User: What surface does this nanobody cover on its target, a bacterial YCII-related domain-containing protein?

Advisor: A mostly helical patch, with neighbouring loops and part of a strand. The structures and outcomes here all come from prediction, and no binding has been measured.

User: These are the sequences, each numbered consecutively rather than by an antibody scheme.

Target: MARAQLLQFIYTLEPVRPEVVTDPNVWTEKDEQTFQRHWAYLSKATEEGIVILAGRAQDGQGPAICVFEAKSEAEARTFMESDPFVAEGFARARLHPFRVALQRKQKI

Starting nanobody: EVQLVESGGGLVQTGDSLRLSCAASGSTYDLPTVAWFRQAPGKQRELVARVIAFFITGYADFAKVRFTISRDTAKQTVYLQMSSLRPEDTAVYYCAVKIGSDYYWGQGTQVTVSS

The two are predicted to dock like this:
């Protein structure tokens, strides 16, 4: 039986308030709670195999990204928009079709 | 359950450097918010430095120039590098992690800076 084909996507995240990238003093308690929901959302999606890779540049200037699979662009957009960072207005996101060209195997 | 063990305190001279370590252990976790606090005799516990969201760092004004918080994710260890120590830095230093809205503390490590 052939596996159902999934498409691959990437979304980027850009904080609505750029200063949150470098200054913890501008974070509110609400911001930290939104981060915890965002972390839980992506952690669960990664455990389920939906997210291939999520990460953030460490220089305060580069992107935060999520590379993931979905059946369609509409489903991918729903996934991106359900990310608490997006849904709760902490960050703006942009979705793009994507292809994982190379990926190393996970060592156990 | 998270367990925190601070180490690296001791008696040093004014101007010395000291590196504090905090080993975090327990069930599986990456801790997005970690901090160092200190409490001098007769004073309230005060923030020294913190990291939130894994990599956004901040310092109290007295620490901005002389202290550096860092972490080694492979060892699940948080550090506080202290330089140019002054007698006013004498305190018990506590490692802390934030879970929900609450901080959870280690036992603390004493730093004493003599003249």
């Amino acid at each position: 039986m052939a596996r159902a084909q999934l498409l691959q996507f990437i979304y980027t995240l850009e904080p609505v308030r750029p200063e949150v990238v470098t200054d913890p003093n501008v974070w509110t308690e609400k911001d930290e709670q939104t981060f915890q929901r965002h972390w839980a959302y992506l952690s669960k999606a990664t455990e389920e195999g939906i997210v291939i890779l999520a990460g953030r540049a460490q220089d305060g200037q580069g992107p935060a990204i999520c590379v993931f699979e979905a059946k369609s662009e509409a489903e991918a957009r729903t996934f991106m928009e359900s990310d608490p960072f997006v849904a709760e207005g902490f960050a703006r996101a942009r979705l793009h079709p994507f292809r994982v060209a190379l990926q190393r195997k996970q060592k156990i | 359950e998270v367990q925190l063990v601070e180490s690296g305190g001791g008696l040093v001279q004014t101007g010395d450097s000291l590196r504090l370590s905090c080993a975090a252990s327990g069930s599986t976790y990456d801790l997005p918010t970690v901090a160092w606090f200190r409490q001098a005799p007769g004073k309230q516990r005060e923030l020294v430095a913190r990291v939130i969201a894994f990599f956004i760092t901040g310092y109290a004004d007295f620490a901005k120039v002389r202290f550096t918080i860092s972490r080694d994710t492979a060892k699940q260890t948080v550090y506080l590098q202290m330089s140019s120590l002054r007698p006013e830095d004498t305190a018990v230093y506590y490692c802390a992690v934030k879970i929900g809205s609450d901080y959870y503390w280690g036992q603390g490590t004493q730093v004493t800076v003599s003249s």

What happens if the binder takes Thr33→Ser in CDR1, Ala53→Gly in CDR2 and Gly100→Leu in CDR3?

Advisor: This variant is predicted to bind more weakly than the start, which remains the running best. Binder Ala53 originally rests against target Trp27 and Phe35, while Thr33 and Gly100 only graze target Glu32 and Gln36, respectively. The variant has no reliable placement, and its replacements cannot be judged separately from this result.

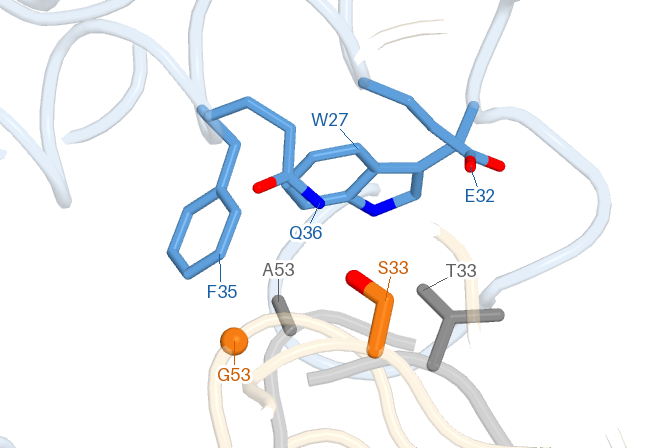
Ala53→Gly and Thr33→Ser near target Trp27, Glu32, Phe35 and Gln36, with old side chains gray, new ones orange and target residues blue. The close-ups each come from a single predicted structure, whose polar contacts are dashed; the discussion ignores those that don't recur across predictions.

User: What about Ala53→Gly alone?

Advisor: It underperforms by a wide margin in silico, with no dependable binding position. Glycine removes the methyl group that meets target Trp27 and Phe35 and loosens the backbone. Either effect could unsettle CDR2.

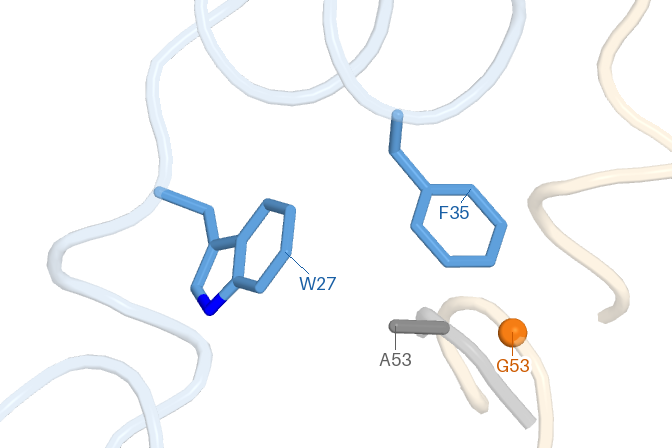
Ala53→Gly beside target Trp27 and Phe35.

User: And Phe55→Asn, also in CDR2?

Advisor: Weaker binding is predicted. The binder's ring lies against target Arg56 and Gln58, and with asparagine the placement becomes uncertain. A polar amide may be a poor substitute in this arrangement of the loop.

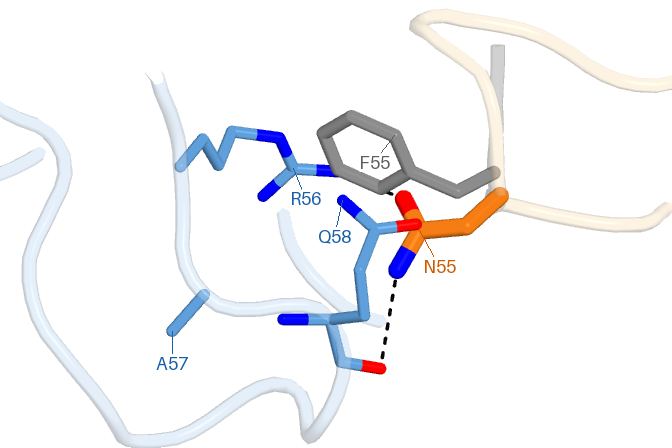
Phe55→Asn near target Arg56, Ala57 and Gln58.

User: How does Gly58→Met in CDR2 fare?

Advisor: It underperforms the running best in silico. The glycine just brushes target Pro24. Methionine adds a long nonpolar chain, but the model finds no convincing complex, so the contacts leave the cause open.

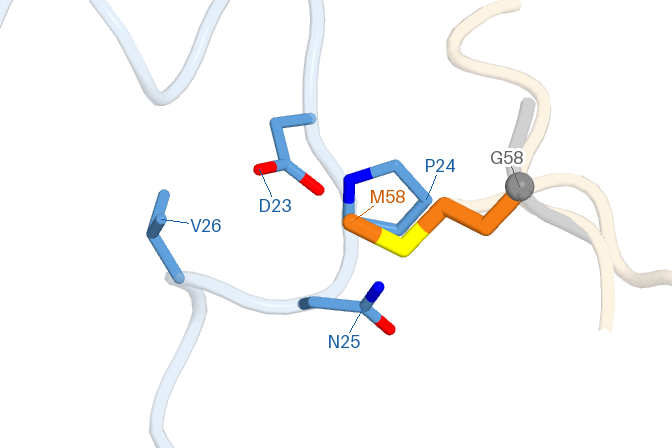
Gly58→Met, overlaid on the earlier pose, near target Asp23, Pro24, Asn25 and Val26.

User: What does Gly100→Leu do by itself?

Advisor: Predicted binding is about the same, so it is not kept. The glycine skims target Gln36, and the leucine finds no consistent partner. A hydrophobic side chain has little to offer unless it can be buried.

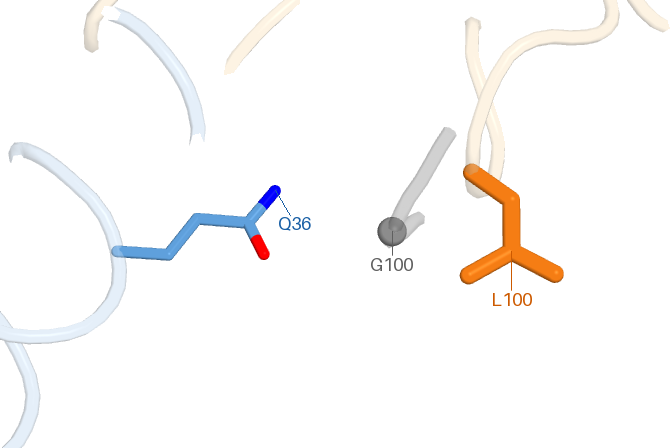
Gly100→Leu near target Gln36.

User: Suppose CDR2 takes Arg50→Ser, Thr57→His and Gly58→Trp.

Advisor: The variant is predicted to bind far more weakly, and its position is unresolved. Binder Arg50 donates a hydrogen bond to the backbone of target Pro24, which serine is probably too short to reach. Binder Thr57 and Gly58 lie lightly against that same proline, so larger rings might also crowd it.

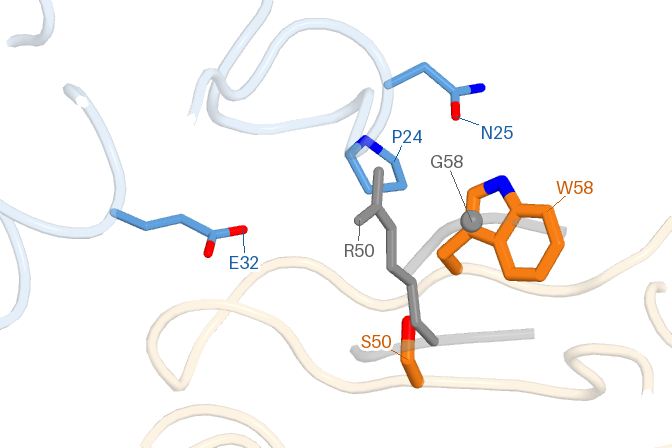
Arg50→Ser and Gly58→Trp near target Pro24, Asn25 and Glu32.

User: What about Asp30→Glu in CDR1, with Phe55→Ile and Ser101→Asp in CDR3?

Advisor: Together they underperform in silico and give no trustworthy pose. Binder Asp30 has no lasting contact to lose, but isoleucine removes the ring against target Arg56 and Gln58. Binder Ser101 sits at the fringe near target Glu29 and Gln33, where an acid could be repelled. No single replacement can be blamed.

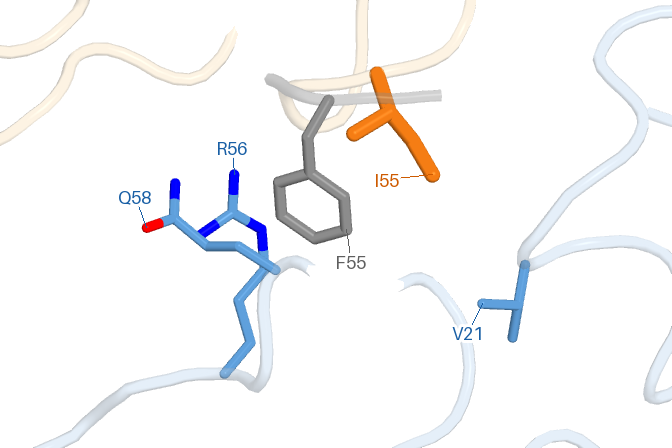
Phe55→Ile near target Val21, Arg56 and Gln58.

User: And Ile52→Tyr, Thr57→Leu and Ser101→Asn?

Advisor: Much weaker binding is predicted, without a settled complex. Of these binder residues, only Ile52 in CDR2 makes substantial contact, fitting against target Pro24 and Trp27. Tyrosine may be too bulky there, although its effect is not isolated.

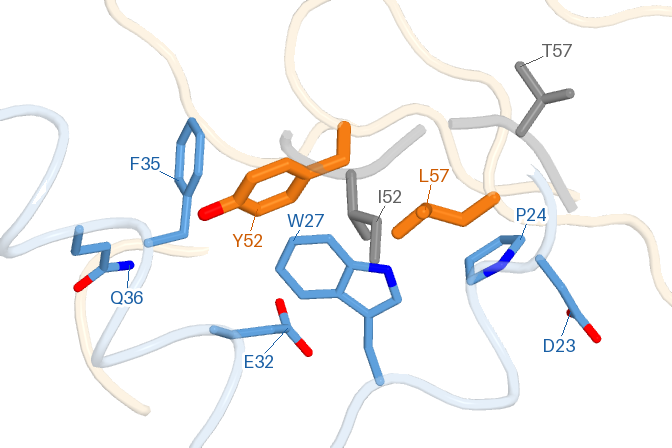
Ile52→Tyr and Thr57→Leu, overlaid on the earlier pose, near target Asp23, Pro24, Trp27, Glu32, Phe35 and Gln36.

User: What does the charge reversal Lys98→Glu do in CDR3?

Advisor: It underperforms in silico. The binder's lysine forms salt bridges with target Glu29 and Glu32. Glutamate presumably turns that attraction into repulsion, and the nanobody no longer docks reliably.

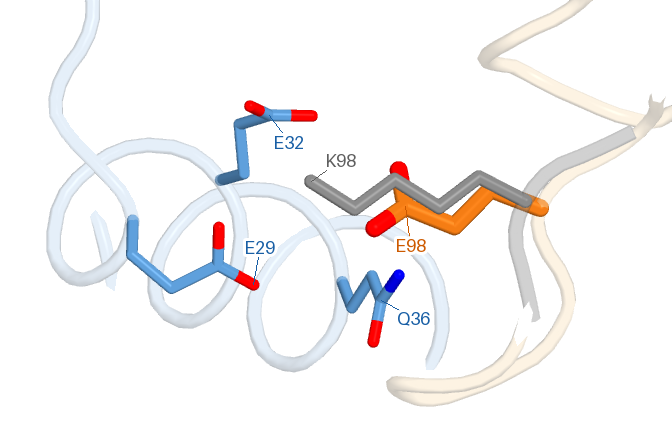
Lys98→Glu, overlaid on the earlier pose, near target Glu29, Glu32 and Gln36.

User: And Ser101→Glu?

Advisor: Predicted binding is essentially unchanged, and the start is still the running best. Where serine hardly reaches target Glu29 and Gln33, glutamate leans against Glu29, bringing like charges together. The added contact and the repulsion may cancel, or this peripheral position may matter little.

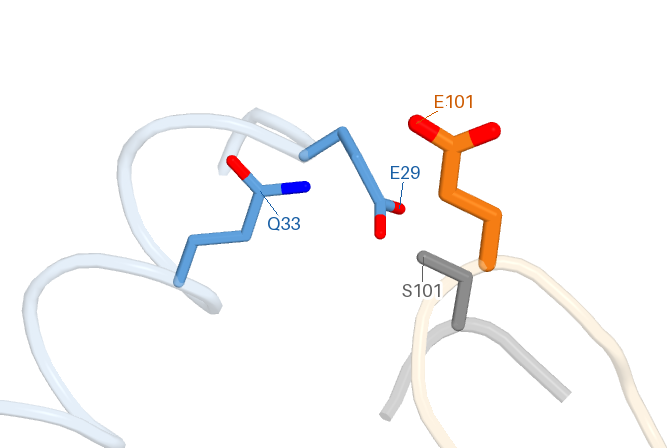
Ser101→Glu beside target Glu29 and Gln33.

User: What if Asp30→Glu and Phe55→Ile come with Gly58→Tyr?

Advisor: That variant is predicted to bind more weakly. The nanobody shifts, and its Glu30 gains a salt bridge with target Arg56. However, binder Ile55 only grazes target Val21 and Arg56, and Tyr58 remains marginal at target Pro24. Binder Pro32 and Phe54 gain contacts with target Trp39 and Arg56, respectively, but binder Arg50 and Ile52 lose their hold on target Pro24. The losses appear to outweigh the gains.

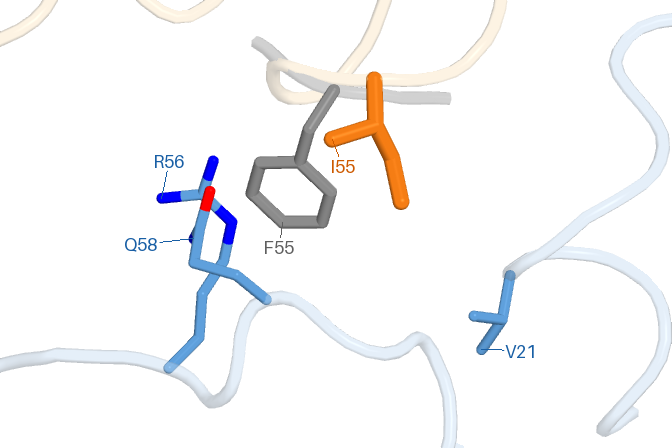
Phe55→Ile near target Val21, Arg56 and Gln58.

User: How about Phe55→Gly, Ile56→Leu and Gly58→Lys, all in CDR2?

Advisor: This variant outperforms the start in silico and becomes the running best, with all three replacements carried forward. Binder Lys58 lies against target Pro24, hydrogen-bonds to the Trp27 backbone and forms a salt bridge with Glu32. Its charged tip offers what methionine, tryptophan and tyrosine cannot. Binder Leu56 keeps isoleucine's contacts with target Val21, Thr22, Pro24 and Trp27, though not Asp23, while Gly55 merely brushes target Arg56.

The pose also shifts. Binder Phe54 leaves target Phe35 and Trp39 for Val20 and Trp27, binder Pro32 reaches target Trp39, and binder Arg50 loses its hydrogen bond to target Pro24. Glycine may let the loop rearrange, but the credit belongs to the combination.

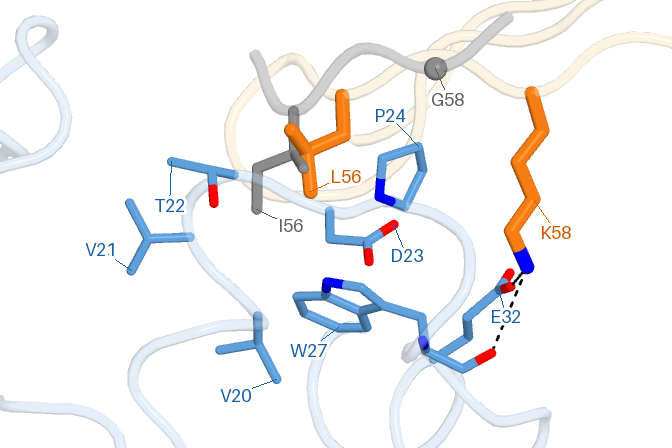
Ile56→Leu and Gly58→Lys near target Val20, Val21, Thr22, Asp23, Pro24, Trp27 and Glu32.

User: On that design, what do Ala53→Ser, Leu56→Gln and Gly100→Lys do?

Advisor: They underperform heavily in silico, leaving no credible pose. Binder Ala53 and Leu56 both touch target Trp27 within a largely nonpolar patch, where polar groups would probably be costly to bury. Binder Gly100 now makes a backbone hydrogen bond to target Gln36, and lysine's own effect there is unknown.

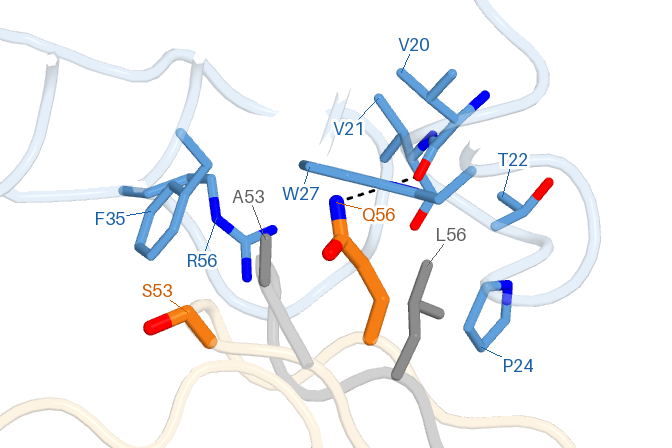
Leu56→Gln and Ala53→Ser near target Val20, Val21, Thr22, Pro24, Trp27, Phe35 and Arg56.

User: And Thr33→Leu, Ile52→Met and Phe54→Gln?

Advisor: Predicted binding is far weaker than for the running best. Binder Phe54 nestles among target Val20, Val21, Trp27, Arg56, Phe85 and Phe90, whereas glutamine meets only Phe35 and Arg56. Binder Met52 trades target Pro24 for Phe35 while keeping Trp27, and Leu33, like the threonine, hardly engages.

Binder Ala53 also loses its aromatic neighbours, and Lys58 its salt bridge. New polar links from binder Asp30 and the Ala53 backbone to target Arg56 apparently fail to compensate. Emptying the hydrophobic pocket is a plausible main cause, though not a proven one.

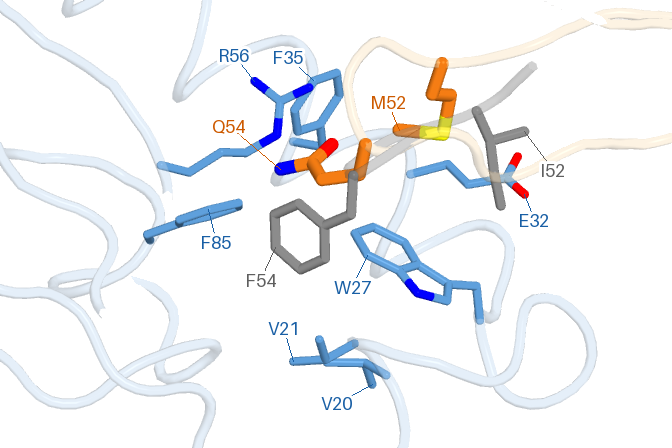
Phe54→Gln and Ile52→Met near target Val20, Val21, Trp27, Glu32, Phe35, Arg56 and Phe85.

User: What does Gly100→Leu do on the current running best?

Advisor: Here it is predicted to bind far more tightly, and it joins the running best. Leucine retains the backbone hydrogen bond to target Gln36 and settles along the helix against Gln36, Arg37 and Ala40. Binder Pro32 and the Lys98 backbone also engage target Gln36, and binder Asp30 gains a backbone hydrogen bond to target Trp39.

The same replacement was neutral on the starting design. The shifted pose seems to bring this position close enough to the helix for leucine to be useful.

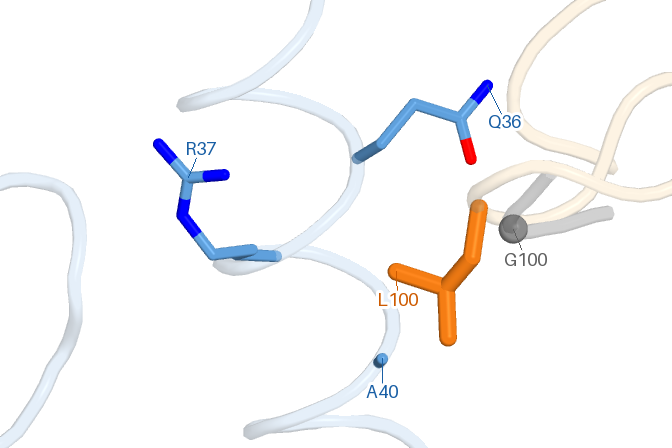
Gly100→Leu beside target Gln36, Arg37 and Ala40.

User: What about adding Asp30→Phe, Ala53→Ile and Lys58→Phe?

Advisor: In silico, the variant greatly underperforms, and its placement is unreliable. Phenylalanine cannot reproduce binder Lys58's hydrogen bond to target Trp27 or its salt bridge with Glu32. Isoleucine may overfill alanine's space beside target Trp27 and Phe35, and a ring at binder position 30 could disturb the backbone bond to target Trp39. Any of these might contribute.

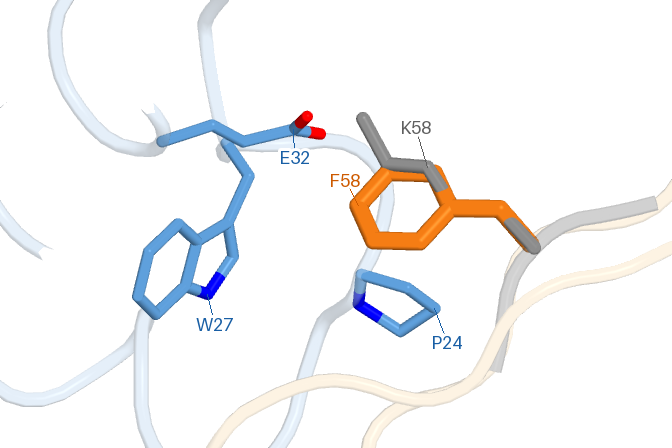
Lys58→Phe near target Pro24, Trp27 and Glu32.

User: And Ile99→Met in CDR3?

Advisor: It is predicted to bind more weakly than the running best. Isoleucine only skims target Gln36 and Trp39, and methionine only Gln36. Binder Ile52 gains contact with target Pro24, but binder Asp30 loses its bond to target Trp39 and binder Pro32 its contact with target Gln36. The branched isoleucine may help hold neighbouring loops in place.

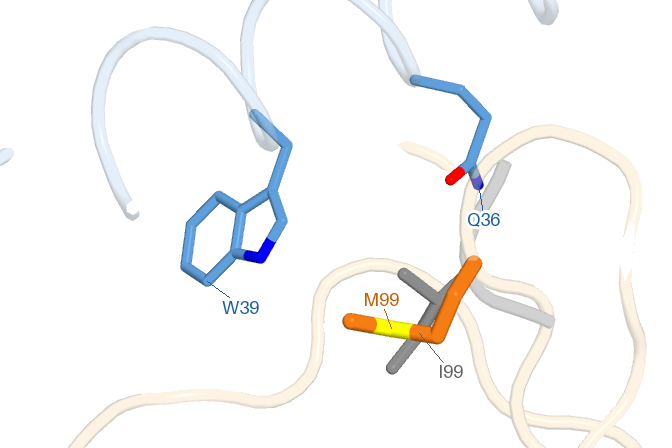
Ile99→Met near target Gln36 and Trp39.

User: Which design is best overall?

Advisor: The one carrying Phe55→Gly, Ile56→Leu, Gly58→Lys and Gly100→Leu. It is predicted to bind far more tightly than the start, with a confidently modelled interface.

Its sequence: EVQLVESGGGLVQTGDSLRLSCAASGSTYDLPTVAWFRQAPGKQRELVARVIAFGLTKYADFAKVRFTISRDTAKQTVYLQMSSLRPEDTAVYYCAVKILSDYYWGQGTQVTVSS

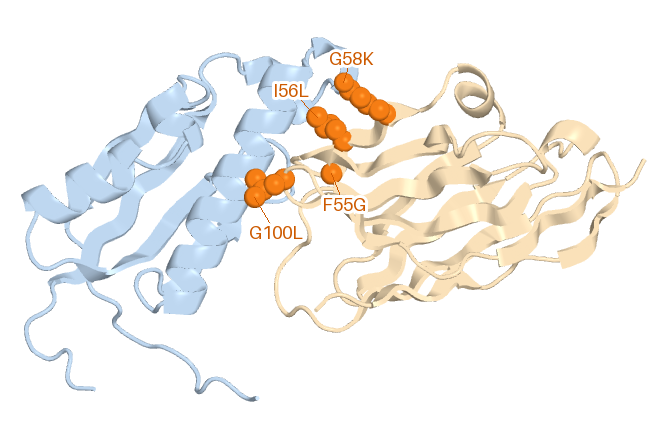
The final complex, with the target pale blue, the binder pale orange and side chains that differ from the start as orange spheres.

User: What does this target want from a binder?

Advisor: The predictions favor a nonpolar CDR2 core around target Trp27. That means a medium aliphatic side chain at binder position 52, alanine at 53, an aromatic ring at 54 reaching target Val20, Val21, Phe85 and Phe90, and leucine at 56. Glycine at binder position 55 works in combination with Leu56 and Lys58.

They also favor positive charge beside that core, where binder Arg50 and Lys58 both pair with target Glu32 in the final model. Along the target helix, binder Pro32 covers Phe35, Gln36 and Trp39, and binder Thr33 and the Lys98 backbone hydrogen-bond to Gln36. Leucine at binder position 100 pays off once the pose brings it to that helix, and Ile99 is favored over methionine.

The clearest things to avoid are glycine at binder position 53 and, at least in the starting pose, asparagine at 55, methionine at 58 and glutamate at 98. On the less direct evidence of combined replacements, the predictions also disfavor polar side chains in the core and bulky rings at 52 or 58.